Substitutions in a minibinder directed at sporulation protein YabP

The starting design was a 94-residue minibinder modelled against sporulation protein YabP, or possibly one domain of it. All structures and binding effects here were computed rather than measured, and may be mistaken.

Target sequence: MEHSISLKDRSNLVISGVDHIYSFNDKRVELLTSAGRLIVEGEGLDMNKLNLEESIISVEGTVNSINYAKDKKPEEKFFKKVFK

Starting design: GKIRLRIVFTKDFTNTAESEDGNLIVIVRRESAKILIIFRLKDGRKMAMSIPDIKGKSKEEIKEEIEEALEELIEIAEEELGEEFELELEIEFQ

Co-folded model of the target and the binder:
Amino acid sequence: MEHSISLKDRSNLVISGVDHIYSFNDKRVELLTSAGRLIVEGEGLDMNKLNLEESIISVEGTVNSINYAKDKKPEEKFFKKVFK
Amino acid sequence: GKIRLRIVFTKDFTNTAESEDGNLIVIVRRESAKILIIFRLKDGRKMAMSIPDIKGKSKEEIKEEIEEALEELIEIAEEELGEEFELELEIEFQ
Repeated sequence: MEHSISLKDRSNLVISGVDHIYSFNDKRVELLTSAGRLIVEGEGLDMNKLNLEESIISVEGTVNSINYAKDKKPEEKFFKKVFK
Repeated sequence: GKIRLRIVFTKDFTNTAESEDGNLIVIVRRESAKILIIFRLKDGRKMAMSIPDIKGKSKEEIKEEIEEALEELIEIAEEELGEEFELELEIEFQ
């Protein structure tokens, strides 16, 4: 499955090749894609379309950064919480 | 507030629960071997996690993963809303 991202006007982000959503909220999206772990940061982020069978996510909002992390989501000890 | 979520575990499902005061909506959806959990806050913000592949997992393993994801999202929702939630989860495996 091919992974791609398409960003229009820094506000319409379509991501394909999505295997897993580690976390999504209005400021941050963390995904596993076929090309690795992808972190999107922004403001007012909202999932308009989410189709797991087609492995596509459509995100609207203000996108501040798109970053590919070098490894899978790290397991953090702790108390838990927000980033788990 | 109290949230009662009942899941009838079929090949494809969507189950929704709402807190007593309407400040939090919890959606659990299954598409094939993947489970998506979405929290929608009163102000329209969404939070989500997925469970990537349940193929080959036992009923107990699936339940634990759903519970763990719900607990993580509940903690975040409590922090964002300033309100405590008590989640009652019931899963009926076919």

Residues belong to the binder unless marked as the target's. The binder's fifth strand lay along a target strand, with backbone hydrogen bonds from A48 to target F24 and from S50 to target I21. Around this pairing, S50 and P52 met target H20, M47 met target N25, R45 rested on target D26, and K46 formed a salt bridge with target D46. The third and fourth strands faced target L50, L52 and E53 through R29, E31, K34 and L36. Each mutant was built on, and compared with, the best design up to that point, called the template.

(1) The first mutant combined A48→T and E72→D. A48 paired with the backbone of target F24 and lay against target M47, while E72, in the helix, had no stable target contact. Per the model, the pair probably impaired recognition severely, and the template was kept. No reliable pose emerged. A hydroxyl may be poorly accommodated among the nonpolar target side chains around position 48, although aspartate could also have weakened the helix.

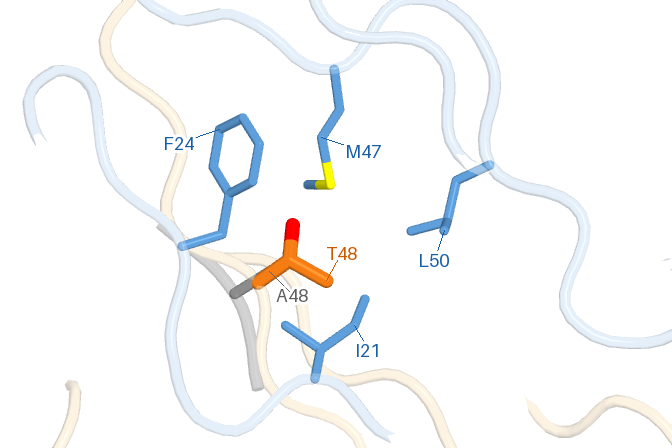
A48→T laid onto the template's pose near target I21, F24, M47 and L50, with the old side chain gray, the new one orange and target residues blue. In every panel, a dashed line is a polar contact in that particular model; the text goes by what most predictions agree on, which may be fewer bonds.

(2) I35→V, in the fourth strand, and I54→L, in a loop, replaced residues with no steady hold on the target. Incorporating them was predicted to leave affinity about the same, and neither was retained. The new residues also stayed clear of the target, as expected for conservative changes away from the interface.

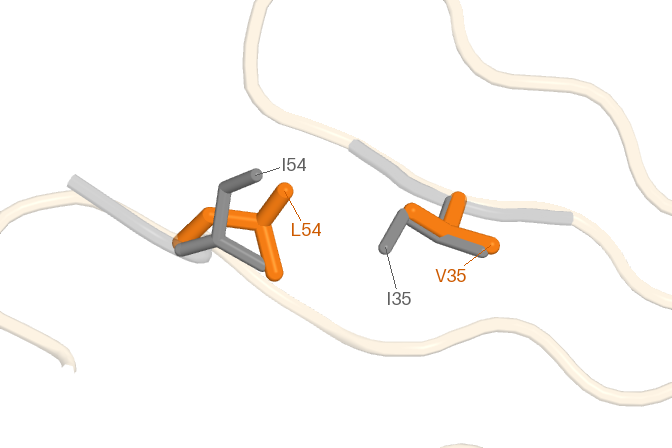
I35→V and I54→L, with no target residue near enough to be drawn.

(3) I51→V altered a loop residue that grazed target H20, and I76→E a helix residue with no stable contact. The model output was improved binding, and this mutant became the template. V51 still only grazed target H20, but E76 hydrogen-bonded to target N25. Meanwhile M47 loosened from target N25, and S50 lost its backbone bond to target H20. A carboxylate can accept a hydrogen bond from an asparagine amide, which makes E76 the likelier, though unproven, source of the gain.

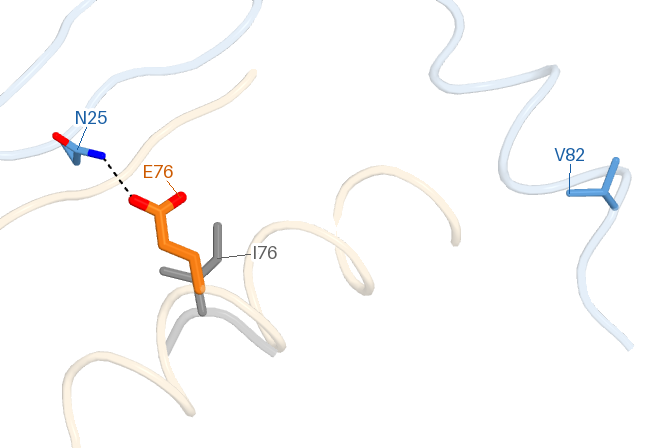
I76→E with target N25 and V82.

(4) L36→N and R45→L were introduced together. L36 lay against target L50, and R45 against target D26, close to the like-charged target K27. Recognition was predicted to suffer greatly, so the template stood. The model could not place this mutant with confidence. Either change could have been responsible, since one put a polar amide against a leucine and the other removed a positive charge beside an aspartate.

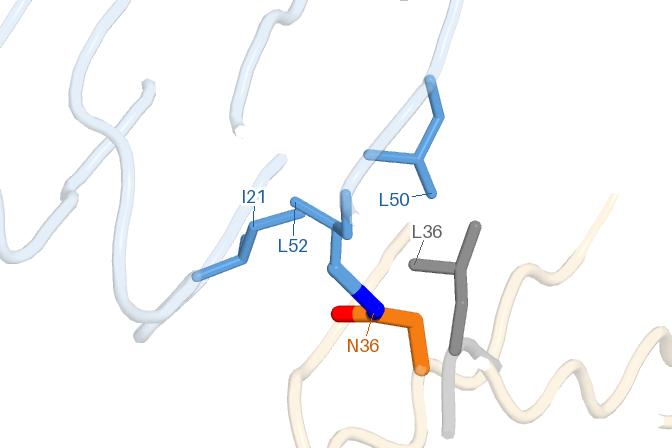
L36→N with target I21, L50 and L52.

(5) L36→V changed the same neighbour of target L50, alongside M49→Q at a fifth-strand residue that brushed target I21, Y22 and S23. Incorporating both was predicted to boost affinity, and both passed into the template. V36 reached target L52 as well as L50, while Q49 remained marginal. E31 also settled against target L52, and K34 hydrogen-bonded to target S55. Valine, compact and well suited to strands, may have let the sheet sit closer to the target leucines.

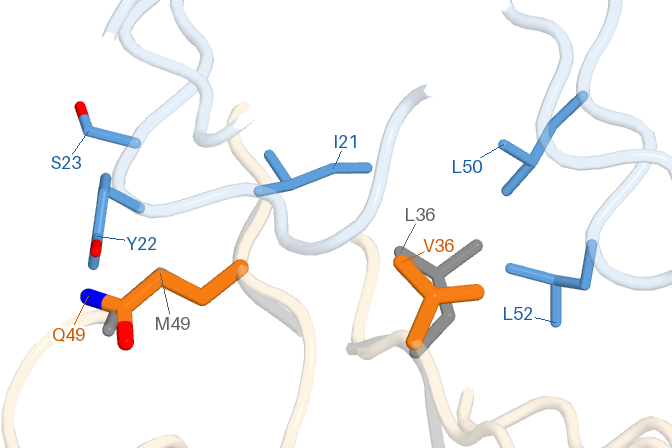
L36→V and M49→Q with target I21, Y22, S23, L50 and L52.

(6) This mutant carried D12→H and A48→I. In the template, D12 had no lasting contact and A48 made its backbone bond to target F24. The model indicated impaired binding, and both were dropped. H12 made no steady contact. I48 kept the backbone bond and pressed against target I21, F24 and M47, but I38 lost the contact it had in the template with target M47. The larger side chain may have gained its packing at a neighbour's expense.

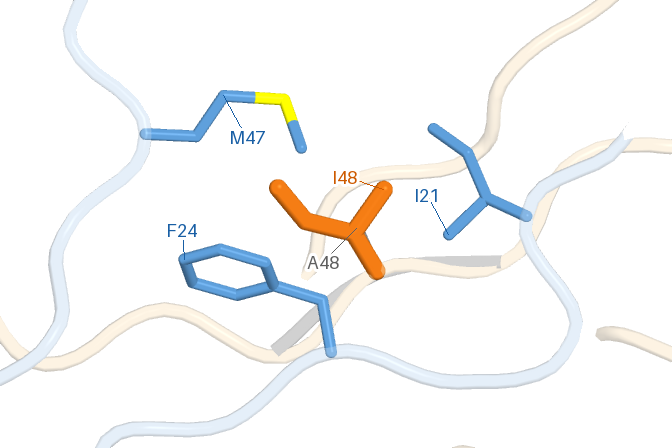
A48→I with target I21, F24 and M47, the template laid onto the new pose.

(7) R29→I replaced a hydrogen-bond donor to the backbone of target L50, and Q49→G a residue lightly touching target I21 and Y22. Per the model, recognition was probably much weaker, and the template was unchanged. I29 only skimmed target L50 and L52, and G49 skimmed target I21. V36 gained target I21, while I38 left target M47. Isoleucine cannot supply the arginine's hydrogen bond, and glycine may also have loosened the pairing strand.

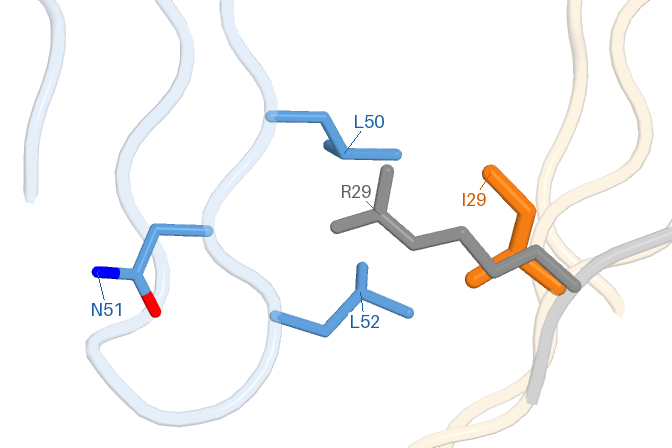
R29→I with target L50, N51 and L52.

(8) K34→H was paired with Q49→N. K34 lay on target L52 and bonded to target S55, whereas Q49 sat at the edge of target I21 and Y22. Incorporating the pair was predicted to reduce affinity sharply, and it was discarded. The pose shifted, and H34 kept target L52 but lost S55. N49 stayed peripheral, and packing was lost between I38 and target M47 and between S50 and target I21. Histidine may have lacked lysine's reach, and asparagine favors strands less than glutamine does.

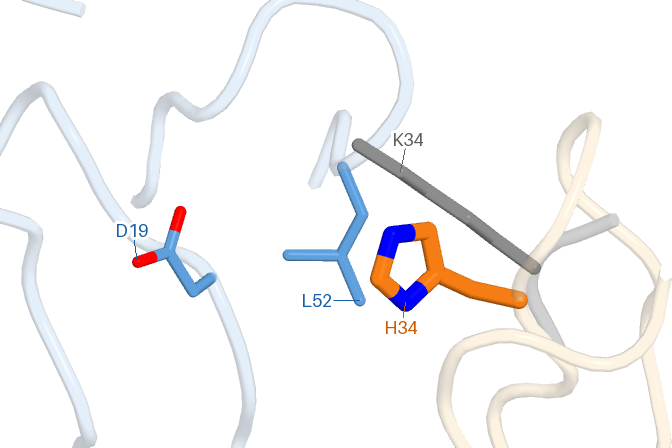
K34→H with target D19 and L52, the template laid onto the new pose.

(9) I38→P, Q49→M, S50→E and E76→L were made at once. I38 had touched target M47, Q49 had grazed target I21 and Y22, and hydrogen bonds had joined S50 to target H20 and I21 and E76 to target N25. The model output was greatly impaired binding, and none was kept. There was no dependable pose. Proline within a strand, a large charged residue at the backbone pairing and the loss of the glutamate's bond were all plausible causes.

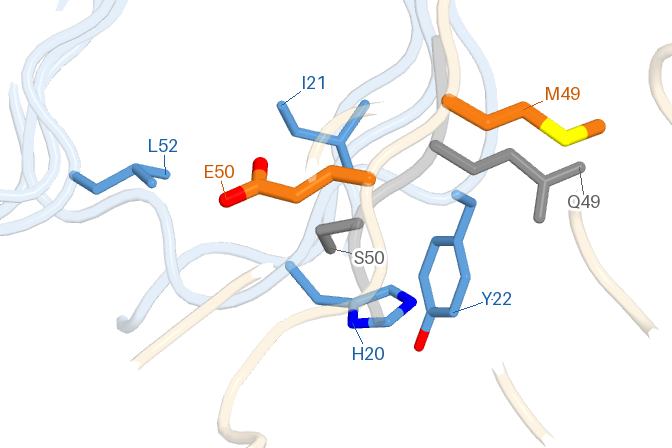
S50→E and Q49→M laid onto the template's pose near target H20, I21, Y22 and L52.

(10) V36→L and V51→I restored two starting residues. V36 had contacted target L50 and L52, and V51 had brushed target H20. Per the model, the reversions probably impaired recognition, so both valines stayed. L36 touched only target L50, I51 had no steady contact, and the bond from K34 to target S55 disappeared. This reversed contact changes seen in mutant 5 and supported a preference for valine at 36, although position 51 may have contributed.

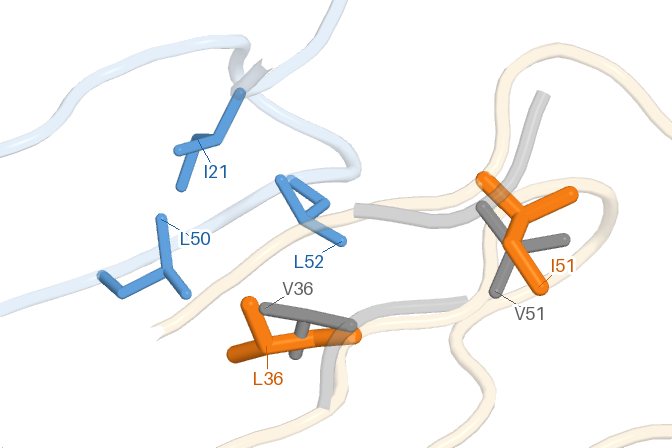
V36→L and V51→I with target I21, L50 and L52, the template laid onto the new pose.

(11) M47→I and A48→I changed adjacent residues of the pairing strand. M47 made only glancing contact with target F24 and N25, and A48 bonded to the backbone of target F24. Their incorporation was expected to reduce affinity, and the template was retained. I47 packed against target N25, I48 against target I21, F24 and M47, and R45 formed a salt bridge with target D26. As in mutant 6, however, I38 lost target M47, suggesting that the added contacts did not repay that displacement.

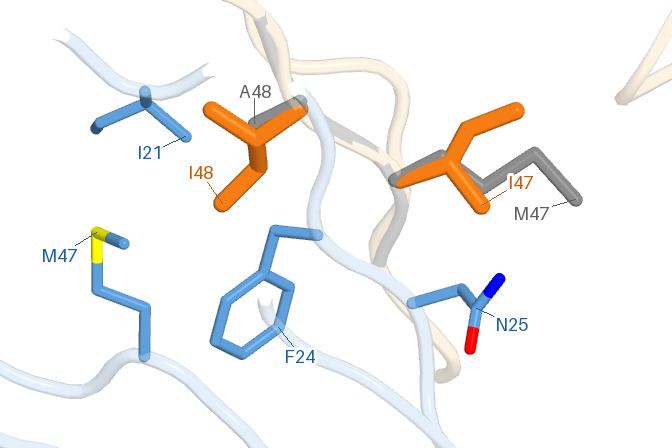
A48→I and M47→I with target I21, F24, N25 and M47.

(12) This mutant combined I7→L, E31→A, M47→I and E72→N. E31 bonded to the backbone of target L52 and E53 and lay on target L52, but its charge sat near that of target E53. M47 grazed target F24 and N25, and I7 and E72 had no stable contacts. The model reported improved binding, and all four entered the template. A31 fitted against target L52 and E53, I47 rested on target N25, and L7 and N72 remained off the interface. V36 gained target I21, and S50 exchanged a hydrogen bond to target H20 for packing. Relief of charge repulsion and a firmer fit at 47 may both have helped, but neither was isolated.

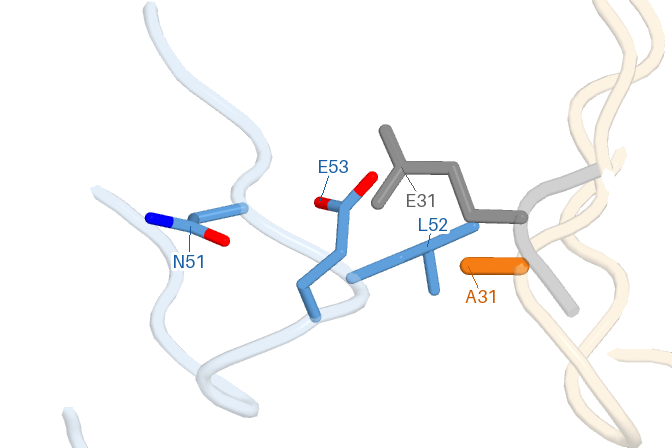
E31→A with target N51, L52 and E53.

(13) L5→M, at a first-strand position away from the target, accompanied A48→I at the backbone link to target F24. Per the model, recognition was probably left intact, and the template was not replaced. M5 made no steady contact, and I48 again met target I21, F24 and M47. R29 gained target L52 and S50 returned from packing to hydrogen bonding with target H20, but V36 lost target I21 and I38 lost target M47. Gains and losses apparently balanced, so isoleucine at 48 was tolerated in this background.

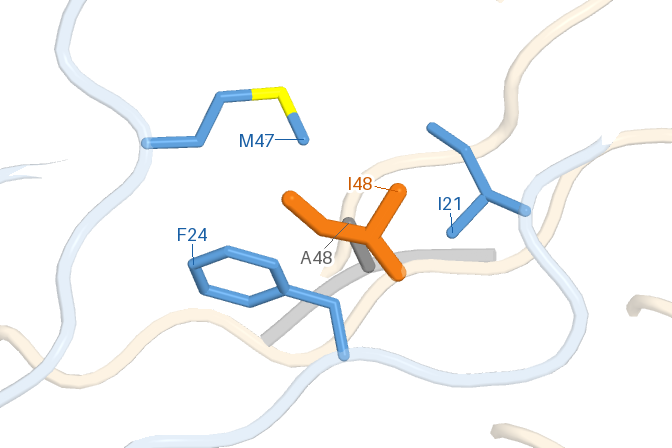
A48→I with target I21, F24 and M47.

(14) R29→N and E76→T replaced the hydrogen-bond partners of the target L50 backbone and target N25, respectively. Incorporating them was predicted to lower affinity steeply, and both were rejected. The binder shifted, bringing N29 and I27 onto target L52, while T76 had no lasting contact. A31 left target L52 and E53, and P52 left target H20. Both new side chains were polar but probably too short to make the original bonds.

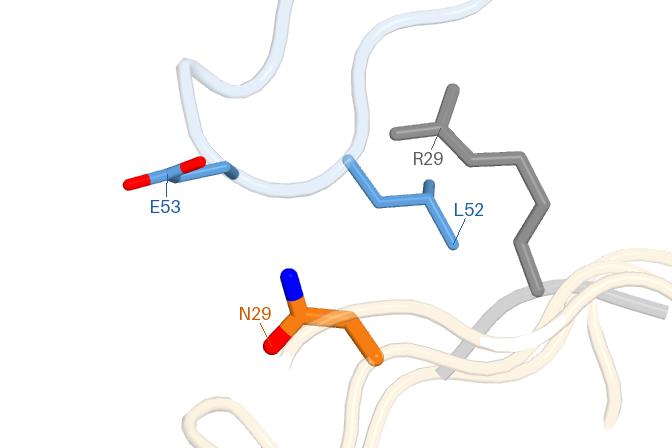
R29→N with target L52 and E53, the template laid onto the new pose.

(15) R45→E and I47→M changed the residues resting on target D26 and N25, respectively. The model output was strongly impaired binding, and the template remained. E45 still touched target D26, now placing two negative charges together, and M47 only grazed target F24 and N25. V36 lost target I21, and S50 traded packing on target H20 for a hydrogen bond. Repulsion was the likelier main cause, since earlier templates had accommodated methionine at 47.

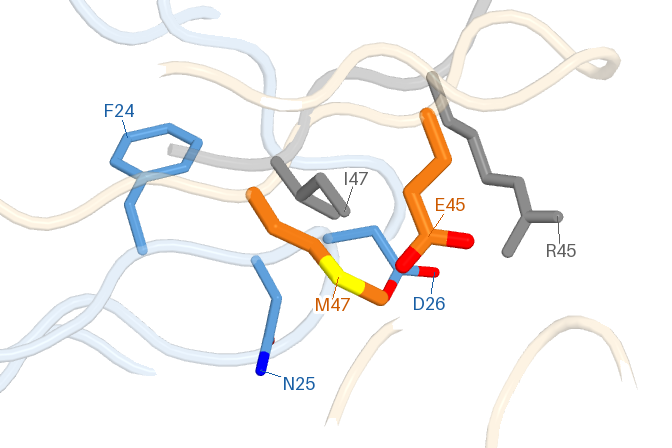
R45→E and I47→M with target F24, N25 and D26.

(16) V36→M and I47→L were hydrophobic exchanges at residues contacting target I21, L50 and L52, and target N25, respectively. Per the model, they probably weakened recognition, and neither was carried forward. Both new residues kept the same partners, and S50 again switched to a hydrogen bond with target H20. The contacts did not explain the decline, though both changes removed β-branched residues, which generally favor strands.

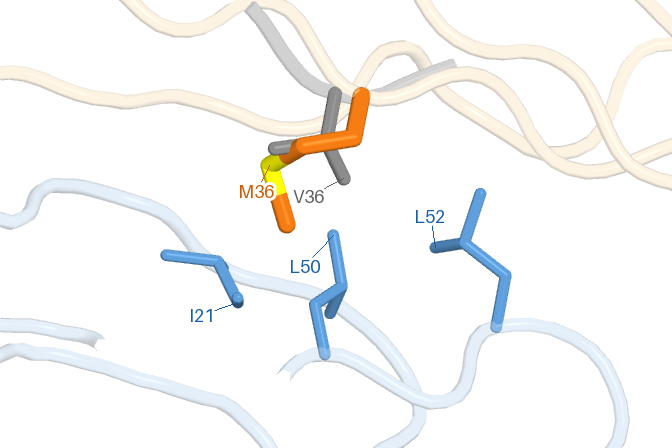
V36→M with target I21, L50 and L52.

(17) D12→H and I25→L altered residues of the second and third strands that had no steady target contact. Incorporating them was predicted to have little effect on affinity, and the template was kept. H12 just reached target E53, and L25 stayed clear. This neutral result suggested that A48→I had been the costlier change in mutant 6, although the templates differed.

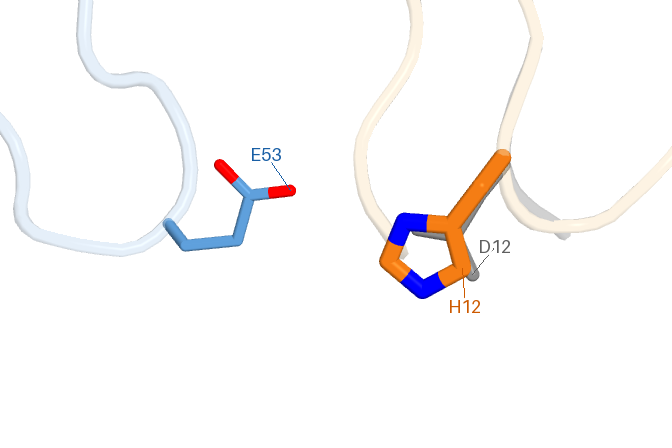
D12→H with target E53.

(18) R29→E and A48→I altered the residues bonded to the backbones of target L50 and F24, respectively. The model indicated severely impaired binding, and the mutant was set aside. No convincing pose was found. Because I48 had permitted a pose in other mutants, the charge reversal was the likelier cause: glutamate cannot donate a hydrogen bond to a backbone carbonyl as arginine can.

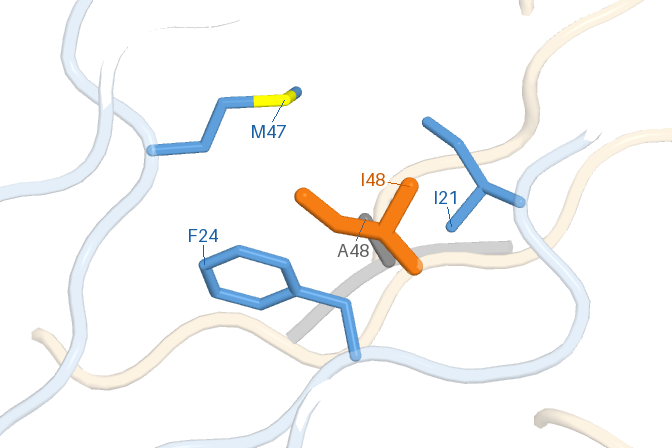
A48→I with target I21, F24 and M47.

(19) A48→I, at the link to target F24, was combined with G82→E, in a loop without stable target contact. Per the model, recognition was probably about the same, and the template stood. E82 stayed off the interface. I48 kept its backbone bond and met target I21, F24 and M47, while V36 lost target I21, I38 lost target M47, and S50 bonded to target H20 in place of packing. As in mutant 13, isoleucine seemed to redistribute packing without net benefit.

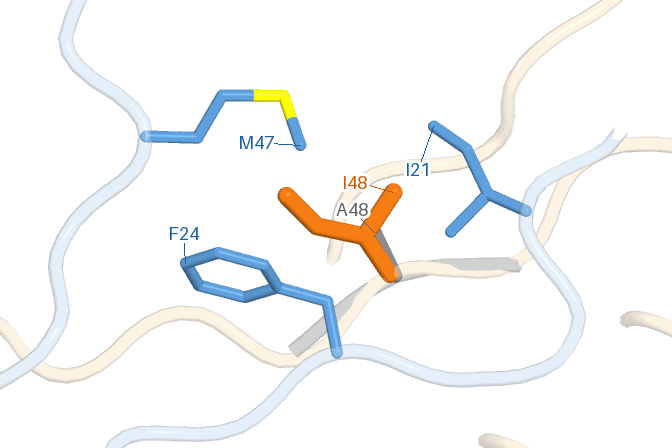
A48→I with target I21, F24 and M47.

The best design overall was mutant 12, which carried I7→L, E31→A, L36→V, M47→I, M49→Q, I51→V, E72→N and I76→E relative to the start. It was predicted to bind far better than the starting design, with a confidently modelled interface.

Final design: GKIRLRLVFTKDFTNTAESEDGNLIVIVRRASAKIVIIFRLKDGRKIAQSVPDIKGKSKEEIKEEIEEALENLIEEAEEELGEEFELELEIEFQ

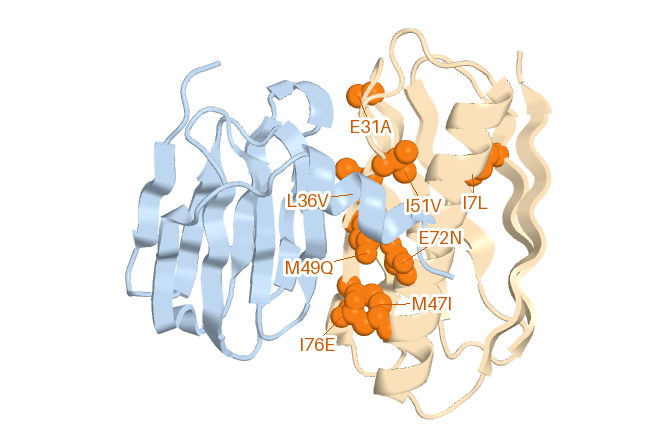
The whole final complex, with the target pale blue, the binder pale orange and side chains that differ from the start shown as orange spheres.

For this target, the predictions favored a binder strand paired with target I21 and F24 through the backbones of S50 and A48, with I47 against target N25 and P52 against target H20. The nonpolar surface of target I21, M47, L50 and L52 was best served by V36 and I38, with a small, uncharged A31 beside target L52 and E53. Alanine sufficed at 48, where isoleucine touched more of the target but never gave a better mutant.

Around this core, the predictions favored long polar side chains: R29 to the backbone of target L50, K34 to target S55, E76 to target N25, and the basic R45 and K46 beside target D26 and D46. Every mutant that replaced R29 or R45 fared far worse. The predictions also argued against acidic residues facing target D26 or E53, against asparagine or longer hydrophobic residues at 36, against threonine at 48, and against proline or glycine in the interface strands. Because the substitutions were always made in combination, these preferences for individual positions remain inferences.